The target was a TusA-related sulfurtransferase from Planctomycetia.

Target sequence: MKVHSLNCQGMNCPMPIVELTKAARTLSEGDQIEVTATDMAFKPDVEAWARRMGHQITSYESDGEVQKAVISLGPPK

Starting nanobody (VHH), numbered sequentially rather than by an antibody scheme: QLQLVESGGGLVQAGGSMRLSCAASRNVDHYWVGWHRQAPGKQRELVAKIYRDKPEYADSVKGRFTISRDNTKNTVYLQMNSLKVEDTAVYYCAALDFFTLETYWGQGTQVTVSS

Structure prediction before any mutation:
Amino acid sequence: MKVHSLNCQGMNCPMPIVELTKAARTLSEGDQIEVTATDMAFKPDVEAWARRMGHQITSYESDGEVQKAVISLGPPK
Amino acid sequence: QLQLVESGGGLVQAGGSMRLSCAASRNVDHYWVGWHRQAPGKQRELVAKIYRDKPEYADSVKGRFTISRDNTKNTVYLQMNSLKVEDTAVYYCAALDFFTLETYWGQGTQVTVSS
Repeated sequence: MKVHSLNCQGMNCPMPIVELTKAARTLSEGDQIEVTATDMAFKPDVEAWARRMGHQITSYESDGEVQKAVISLGPPK
Repeated sequence: QLQLVESGGGLVQAGGSMRLSCAASRNVDHYWVGWHRQAPGKQRELVAKIYRDKPEYADSVKGRFTISRDNTKNTVYLQMNSLKVEDTAVYYCAALDFFTLETYWGQGTQVTVSS
């Protein structure tokens, strides 16, 4: 199991999701991505992305400015 | 597969207006949708794009062209005003699916601006 870290702070939506897609292509089922972002649309976008791509968000935190999500990769679609 | 169909092109006199439509075969909420153009002998260039309700424009068309979308019809529009001869090109609709990074193109519609 690999854990891949992404820093998407300062990126406007949908760029964090674009980066997640790129990262997921280099990883395997069961690997994790830890991503940070600051754009307010990140939470609804990452939720929609995970649902469509078959991934699971295992945790989500926000301190009001920085959001952190951990995504566990599902089977390839 | 997302399909894009452009319409609305044709011949128009300089100073005139024209509206292009790009009909998508399904909802495009998770896409950047935009218009590109290619004049003879030139490289294809971005004209305008829209994500949700945020449009962006090339400097050469800013203030003259307006991009908009109607989600109830899965259609993106390009309103072109104050047309110039240099706006003559084939206009292509494009959509980038930012979940899969796949890009889809229409077949293009000719816009010809006569003096």

All structures and changes in binding described here were predicted by a computational model, and none was measured.

## Mutant 1: W32F

W32F left predicted binding about the same. In the binder's CDR1, W32 had rested against target P14 and M15, whereas the smaller phenylalanine made no lasting contact. This suggested that the tryptophan's contacts contributed little here. The starting design remained the parent sequence.

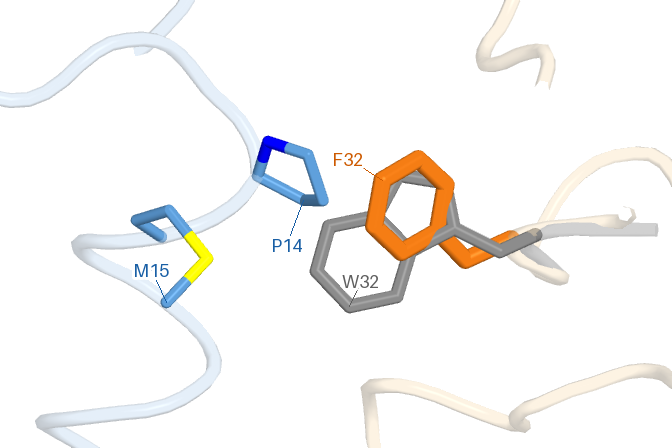
W32F beside target P14 and M15, with the old side chain gray, the new one orange and target residues blue. Throughout, dashed lines are the polar contacts of just the one model drawn; the text goes by what most predictions agree on, which may be fewer bonds.

## Mutant 2: F99V

The F99V mutant was predicted to bind worse. In CDR3, F99 had nestled among target helix residues I17, A48, W49 and R52, its backbone hydrogen-bonding to target T21. The mutant could not be placed reliably, but valine was probably too short to fill that space. F99 stayed.

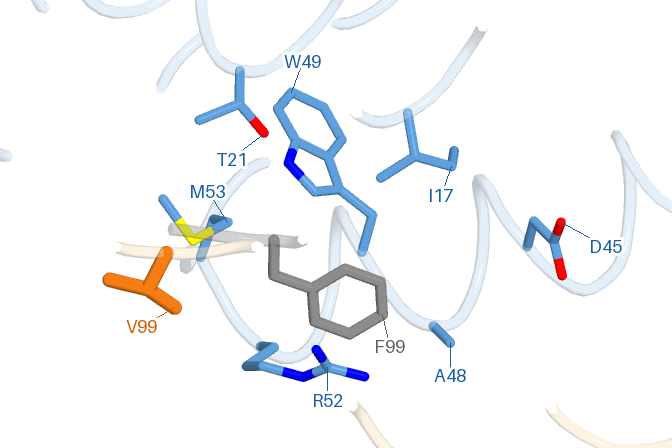
F99V with target I17, T21, A48, W49 and R52.

## Mutant 3: L101Q

With L101Q, the modelled interaction got much weaker. This CDR3 leucine had lain along target V18, T21, K22 and R25. Lysine and arginine have hydrocarbon stems beneath their charged tips, so this patch may have suited leucine better than polar glutamine. The mutant had no dependable pose and was dropped.

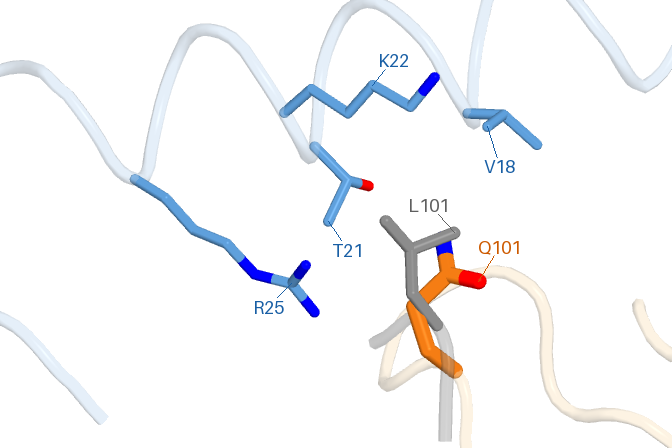
L101Q with target V18, T21, K22 and R25.

## Mutant 4: L101W

L101W was predicted to bind far worse, and leucine was retained. No trustworthy placement emerged to compare with leucine's fit along the target helix. Since tryptophan is also hydrophobic, size and shape probably mattered here as well.

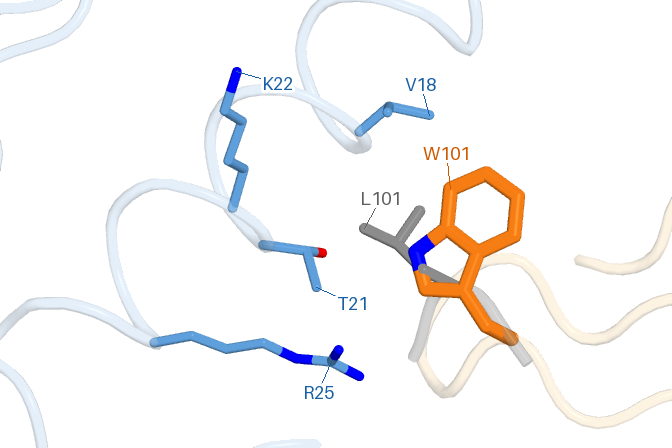
L101W with target V18, T21, K22 and R25.

## Mutant 5: F98H

F98H weakened the modelled interaction and was not kept. The CDR3 phenylalanine had covered target P14 and I17, both nonpolar. A polar ring may have matched them less well, although the mutant's position was too uncertain to tell.

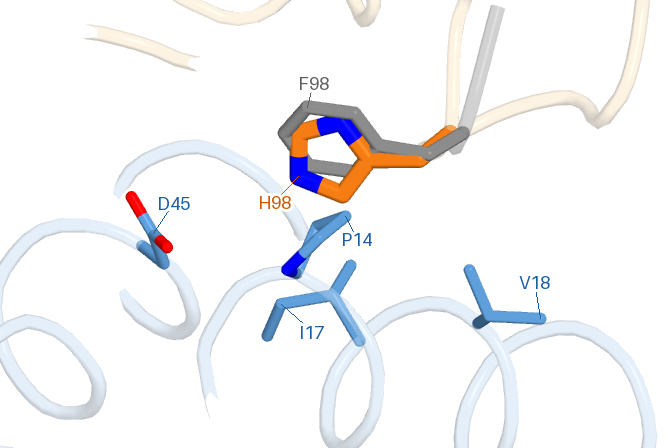
F98H with target P14, I17, V18 and D45.

## Mutant 6: Y51F

Y51F was predicted to bind better. In CDR2, Y51 had pressed against target C13 and P14 and hydrogen-bonded to target D45. Phenylalanine preserved the packing without that bond, and binder W32 gained contact with target V18. A hydroxyl must shed water to enter an interface, and this one's bond may not have repaid the cost. The mutant became the parent sequence.

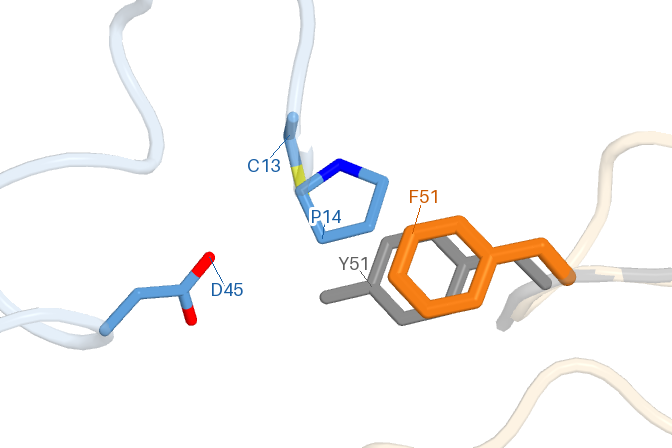
Y51F with target C13, P14 and D45.

## Mutant 7: D97E and F99N

Together, D97E and F99N made the modelled interaction far weaker. In CDR3, D97 had formed a salt bridge with target R52, while F99 had filled the site around target W49. The pair gave no reliable pose and was discarded. Glutamate conserved the charge, making loss of the ring the likelier cause, though the effects were not separated.

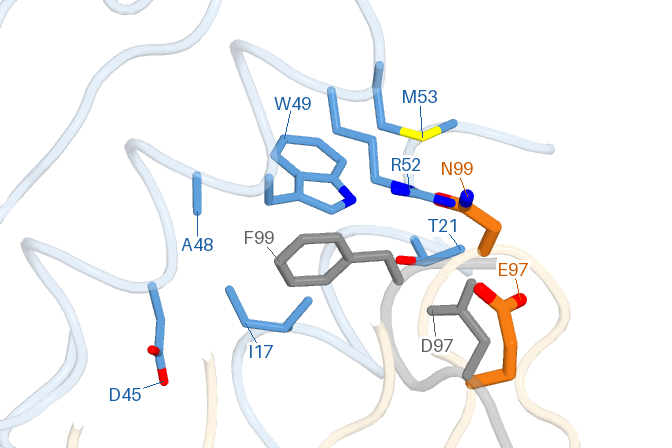
D97E and F99N with target I17, A48, W49 and R52.

## Mutant 8: D97Y and F98V

The mutant carrying D97Y and F98V was predicted to bind better. Y97 only grazed target R52, giving up the salt bridge, but binder R26 also no longer sat near that like charge. V98 kept contact with target P14, exchanged I17 for V18 and added a backbone hydrogen bond to T21. Less repulsion or a better-seated loop could have helped, so neither mutation earned sole credit. Both entered the parent sequence.

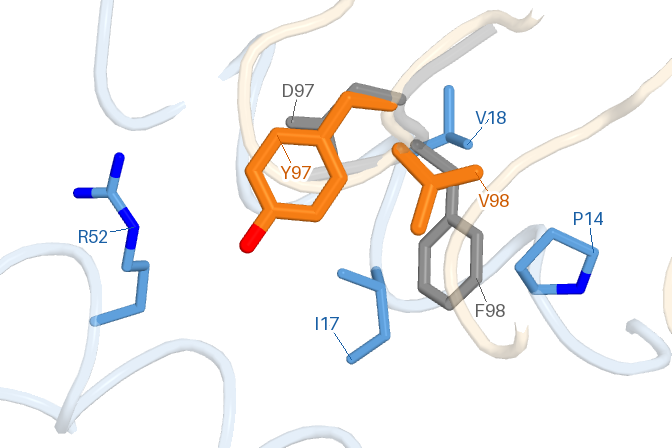
D97Y and F98V with target P14, I17, V18 and R52.

## Mutant 9: F51L

After F51L, the modelled interaction was much weaker. F51 had leaned on the target loop at C13 and P14, and the leucine mutant could not be positioned with confidence. Aromatic faces often pack well on proline, which branched leucine may have failed to mimic. F51 remained.

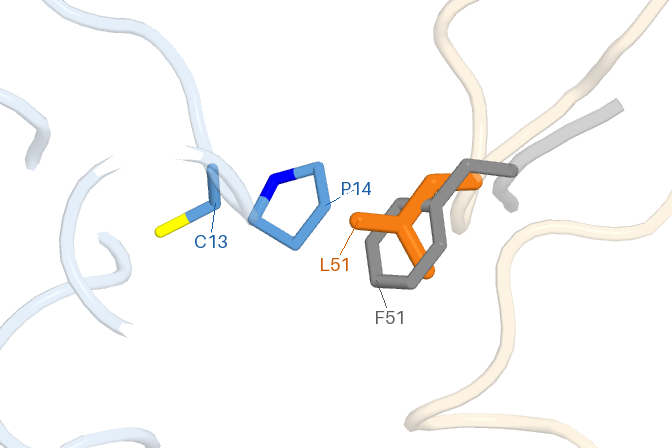
F51L with target C13 and P14.

## Mutant 10: K54L

K54L, in CDR2, was predicted to bind far worse and was set aside. Lysine had brushed target N12, C13 and D39, whereas leucine brushed only C13, and binder Y97 gained a hydrogen bond to target R52. Lost attraction to acidic D39 was one possibility, but these faint contacts did not explain so large a decline.

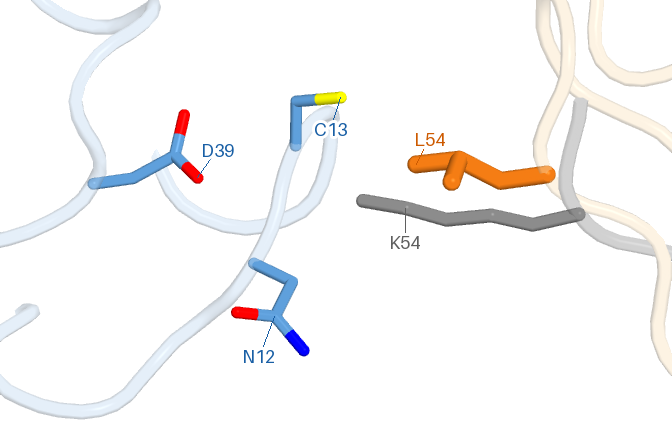
K54L with target N12, C13 and D39.

## Mutant 11: V98T

V98T made the modelled interaction much stronger. Like valine, threonine touched target P14 and V18 and hydrogen-bonded through its backbone to T21. The gains lay elsewhere, as binder H30 met target D45 and binder F99 reached target M53. Exchanging a methyl for a hydroxyl, with little change in shape, may have let the loops settle more closely. T98 joined the parent sequence.

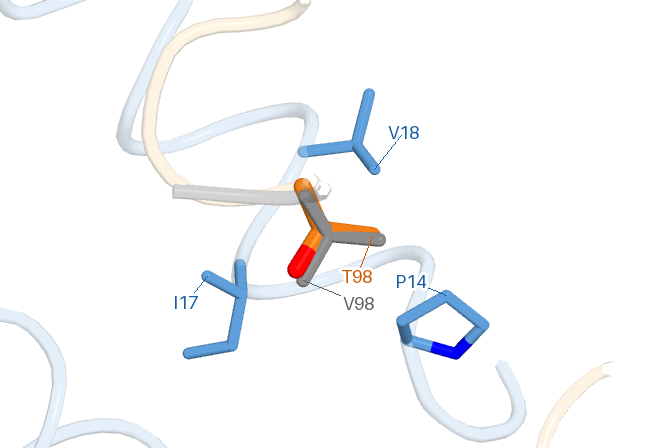
V98T with target P14, I17 and V18.

## Mutant 12: T98I

With T98I, the nanobody was predicted to bind far worse. Isoleucine retained threonine's contacts and added target I17, and binder Y97 hydrogen-bonded to target R52, but binder H30 left target D45. The additional contacts thus brought no net benefit, perhaps because the larger, nonpolar side chain disturbed the surrounding fit. T98 was kept.

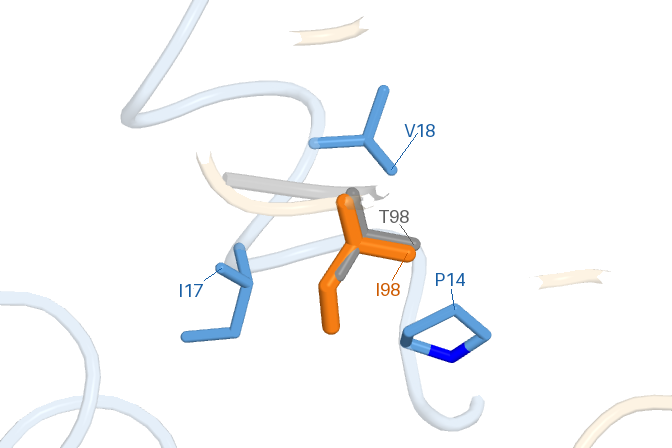
T98I with target P14, I17 and V18.

## Mutant 13: F51Y

Restoring tyrosine through F51Y greatly weakened the modelled interaction. The ring still met target C13 and P14, but its earlier bond to target D45 did not return. Binder H30 lost target D45 and binder T100 lost target M53, although binder K54 gained a salt bridge to target D39. The hydroxyl again appeared costly, and F51 stayed.

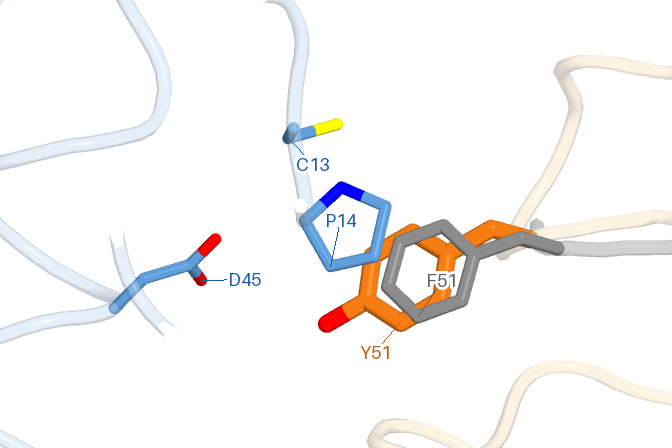
F51Y with target C13, P14 and D45.

## Mutant 14: Y97D and T103S

The combination of Y97D and T103S was predicted to bind worse. D97 recovered its salt bridge to target R52, while CDR3 position 103 made no steady contact before or after. However, binder H30 and F99 lost target D45 and M53, respectively, and binder T98 lost its backbone bond to target T21. Those losses apparently outweighed the bridge, though neither mutation could be blamed alone. Both were dropped.

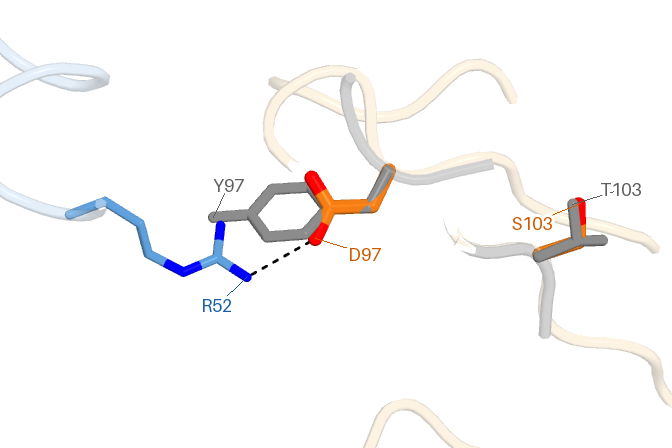
Y97D and T103S with target R52.

## Mutant 15: H30Q and F99R

Pairing H30Q with F99R left the modelled interaction far weaker. H30, in CDR1, had contacted target D45, and F99 had occupied its largely hydrophobic site. No convincing pose emerged. Arginine plausibly suited that site poorly, especially beside positively charged target R52, but H30Q could also have contributed. The parent sequence was unchanged.

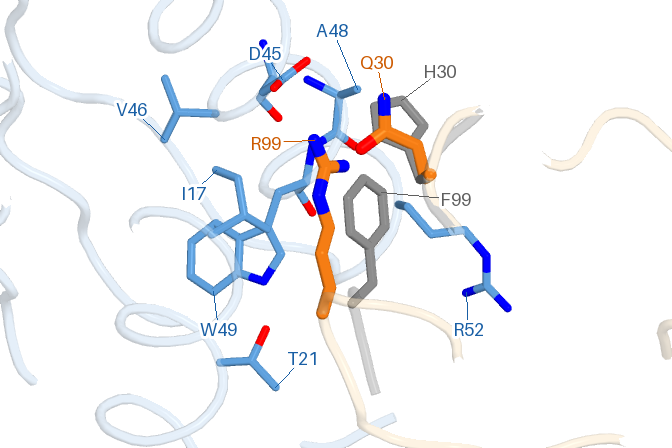
H30Q and F99R laid onto the parent's pose, with target I17, D45, W49 and R52.

## Mutant 16: T98W

T98W was predicted to bind much worse and was not adopted. Threonine had fitted against target P14 and V18 with its backbone bonded to T21. The mutant's placement was unresolved, but tryptophan was probably too bulky to preserve that arrangement.

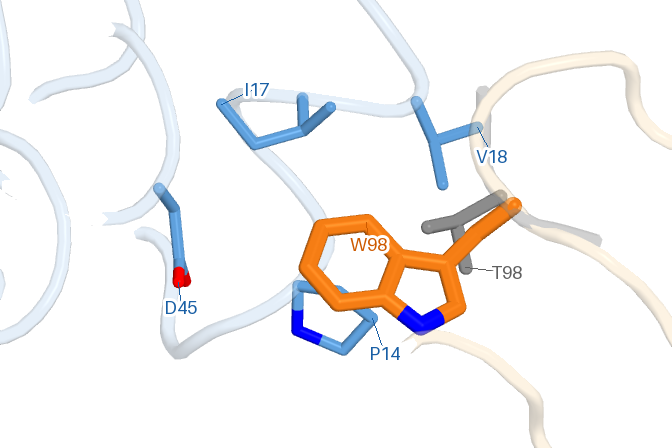
T98W with target P14, I17, V18 and D45.

## Mutant 17: F99S

F99S sharply weakened the modelled interaction. Phenylalanine had spanned target I17, A48, W49, R52 and M53, and the mutant yielded no credible pose. Small, polar serine presumably left that surface uncovered. F99 was retained.

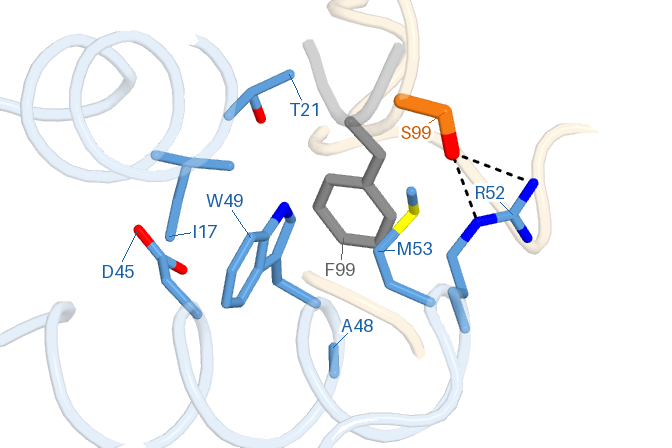
F99S with target I17, A48, W49, R52 and M53.

## What the predictions favored

The best design was mutant 11, which carried Y51F, D97Y and F98T relative to the start and was predicted to bind far better, with a confidently modelled interface.

Final sequence: QLQLVESGGGLVQAGGSMRLSCAASRNVDHYWVGWHRQAPGKQRELVAKIFRDKPEYADSVKGRFTISRDNTKNTVYLQMNSLKVEDTAVYYCAALYTFTLETYWGQGTQVTVSS

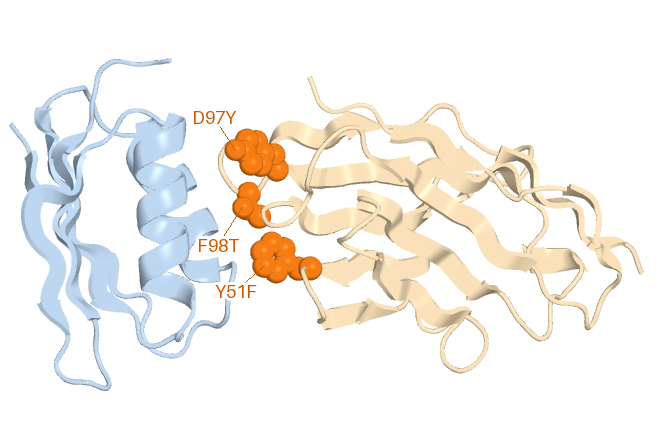
The final complex, with the target pale blue, the binder pale orange and side chains that differ from the start as orange spheres.

The predictions favored an interface carried by three hydrophobic binder residues: F99 in the helical site around target W49, L101 along target V18, T21 and K22, and F51 against target C13 and P14. Binder position 98 did best with small, polar threonine, its backbone bonded to target T21.

Around this core, binder R52 formed a salt bridge with target D45, binder H30 touched the same residue, and binder T100 met target M53, though none was mutated alone. Binder K54 was strongly preferred to leucine despite its light contacts, whereas W32 tolerated phenylalanine in the starting design. Support for binder Y97 came only from paired mutations.

For stronger predicted binding, the binder changes to avoid were smaller or polar residues at 99, glutamine or tryptophan at 101, an added hydroxyl or a lost ring at 51, and extra bulk at 98. An additional salt bridge or hydrogen bond did not appear to compensate for lost packing.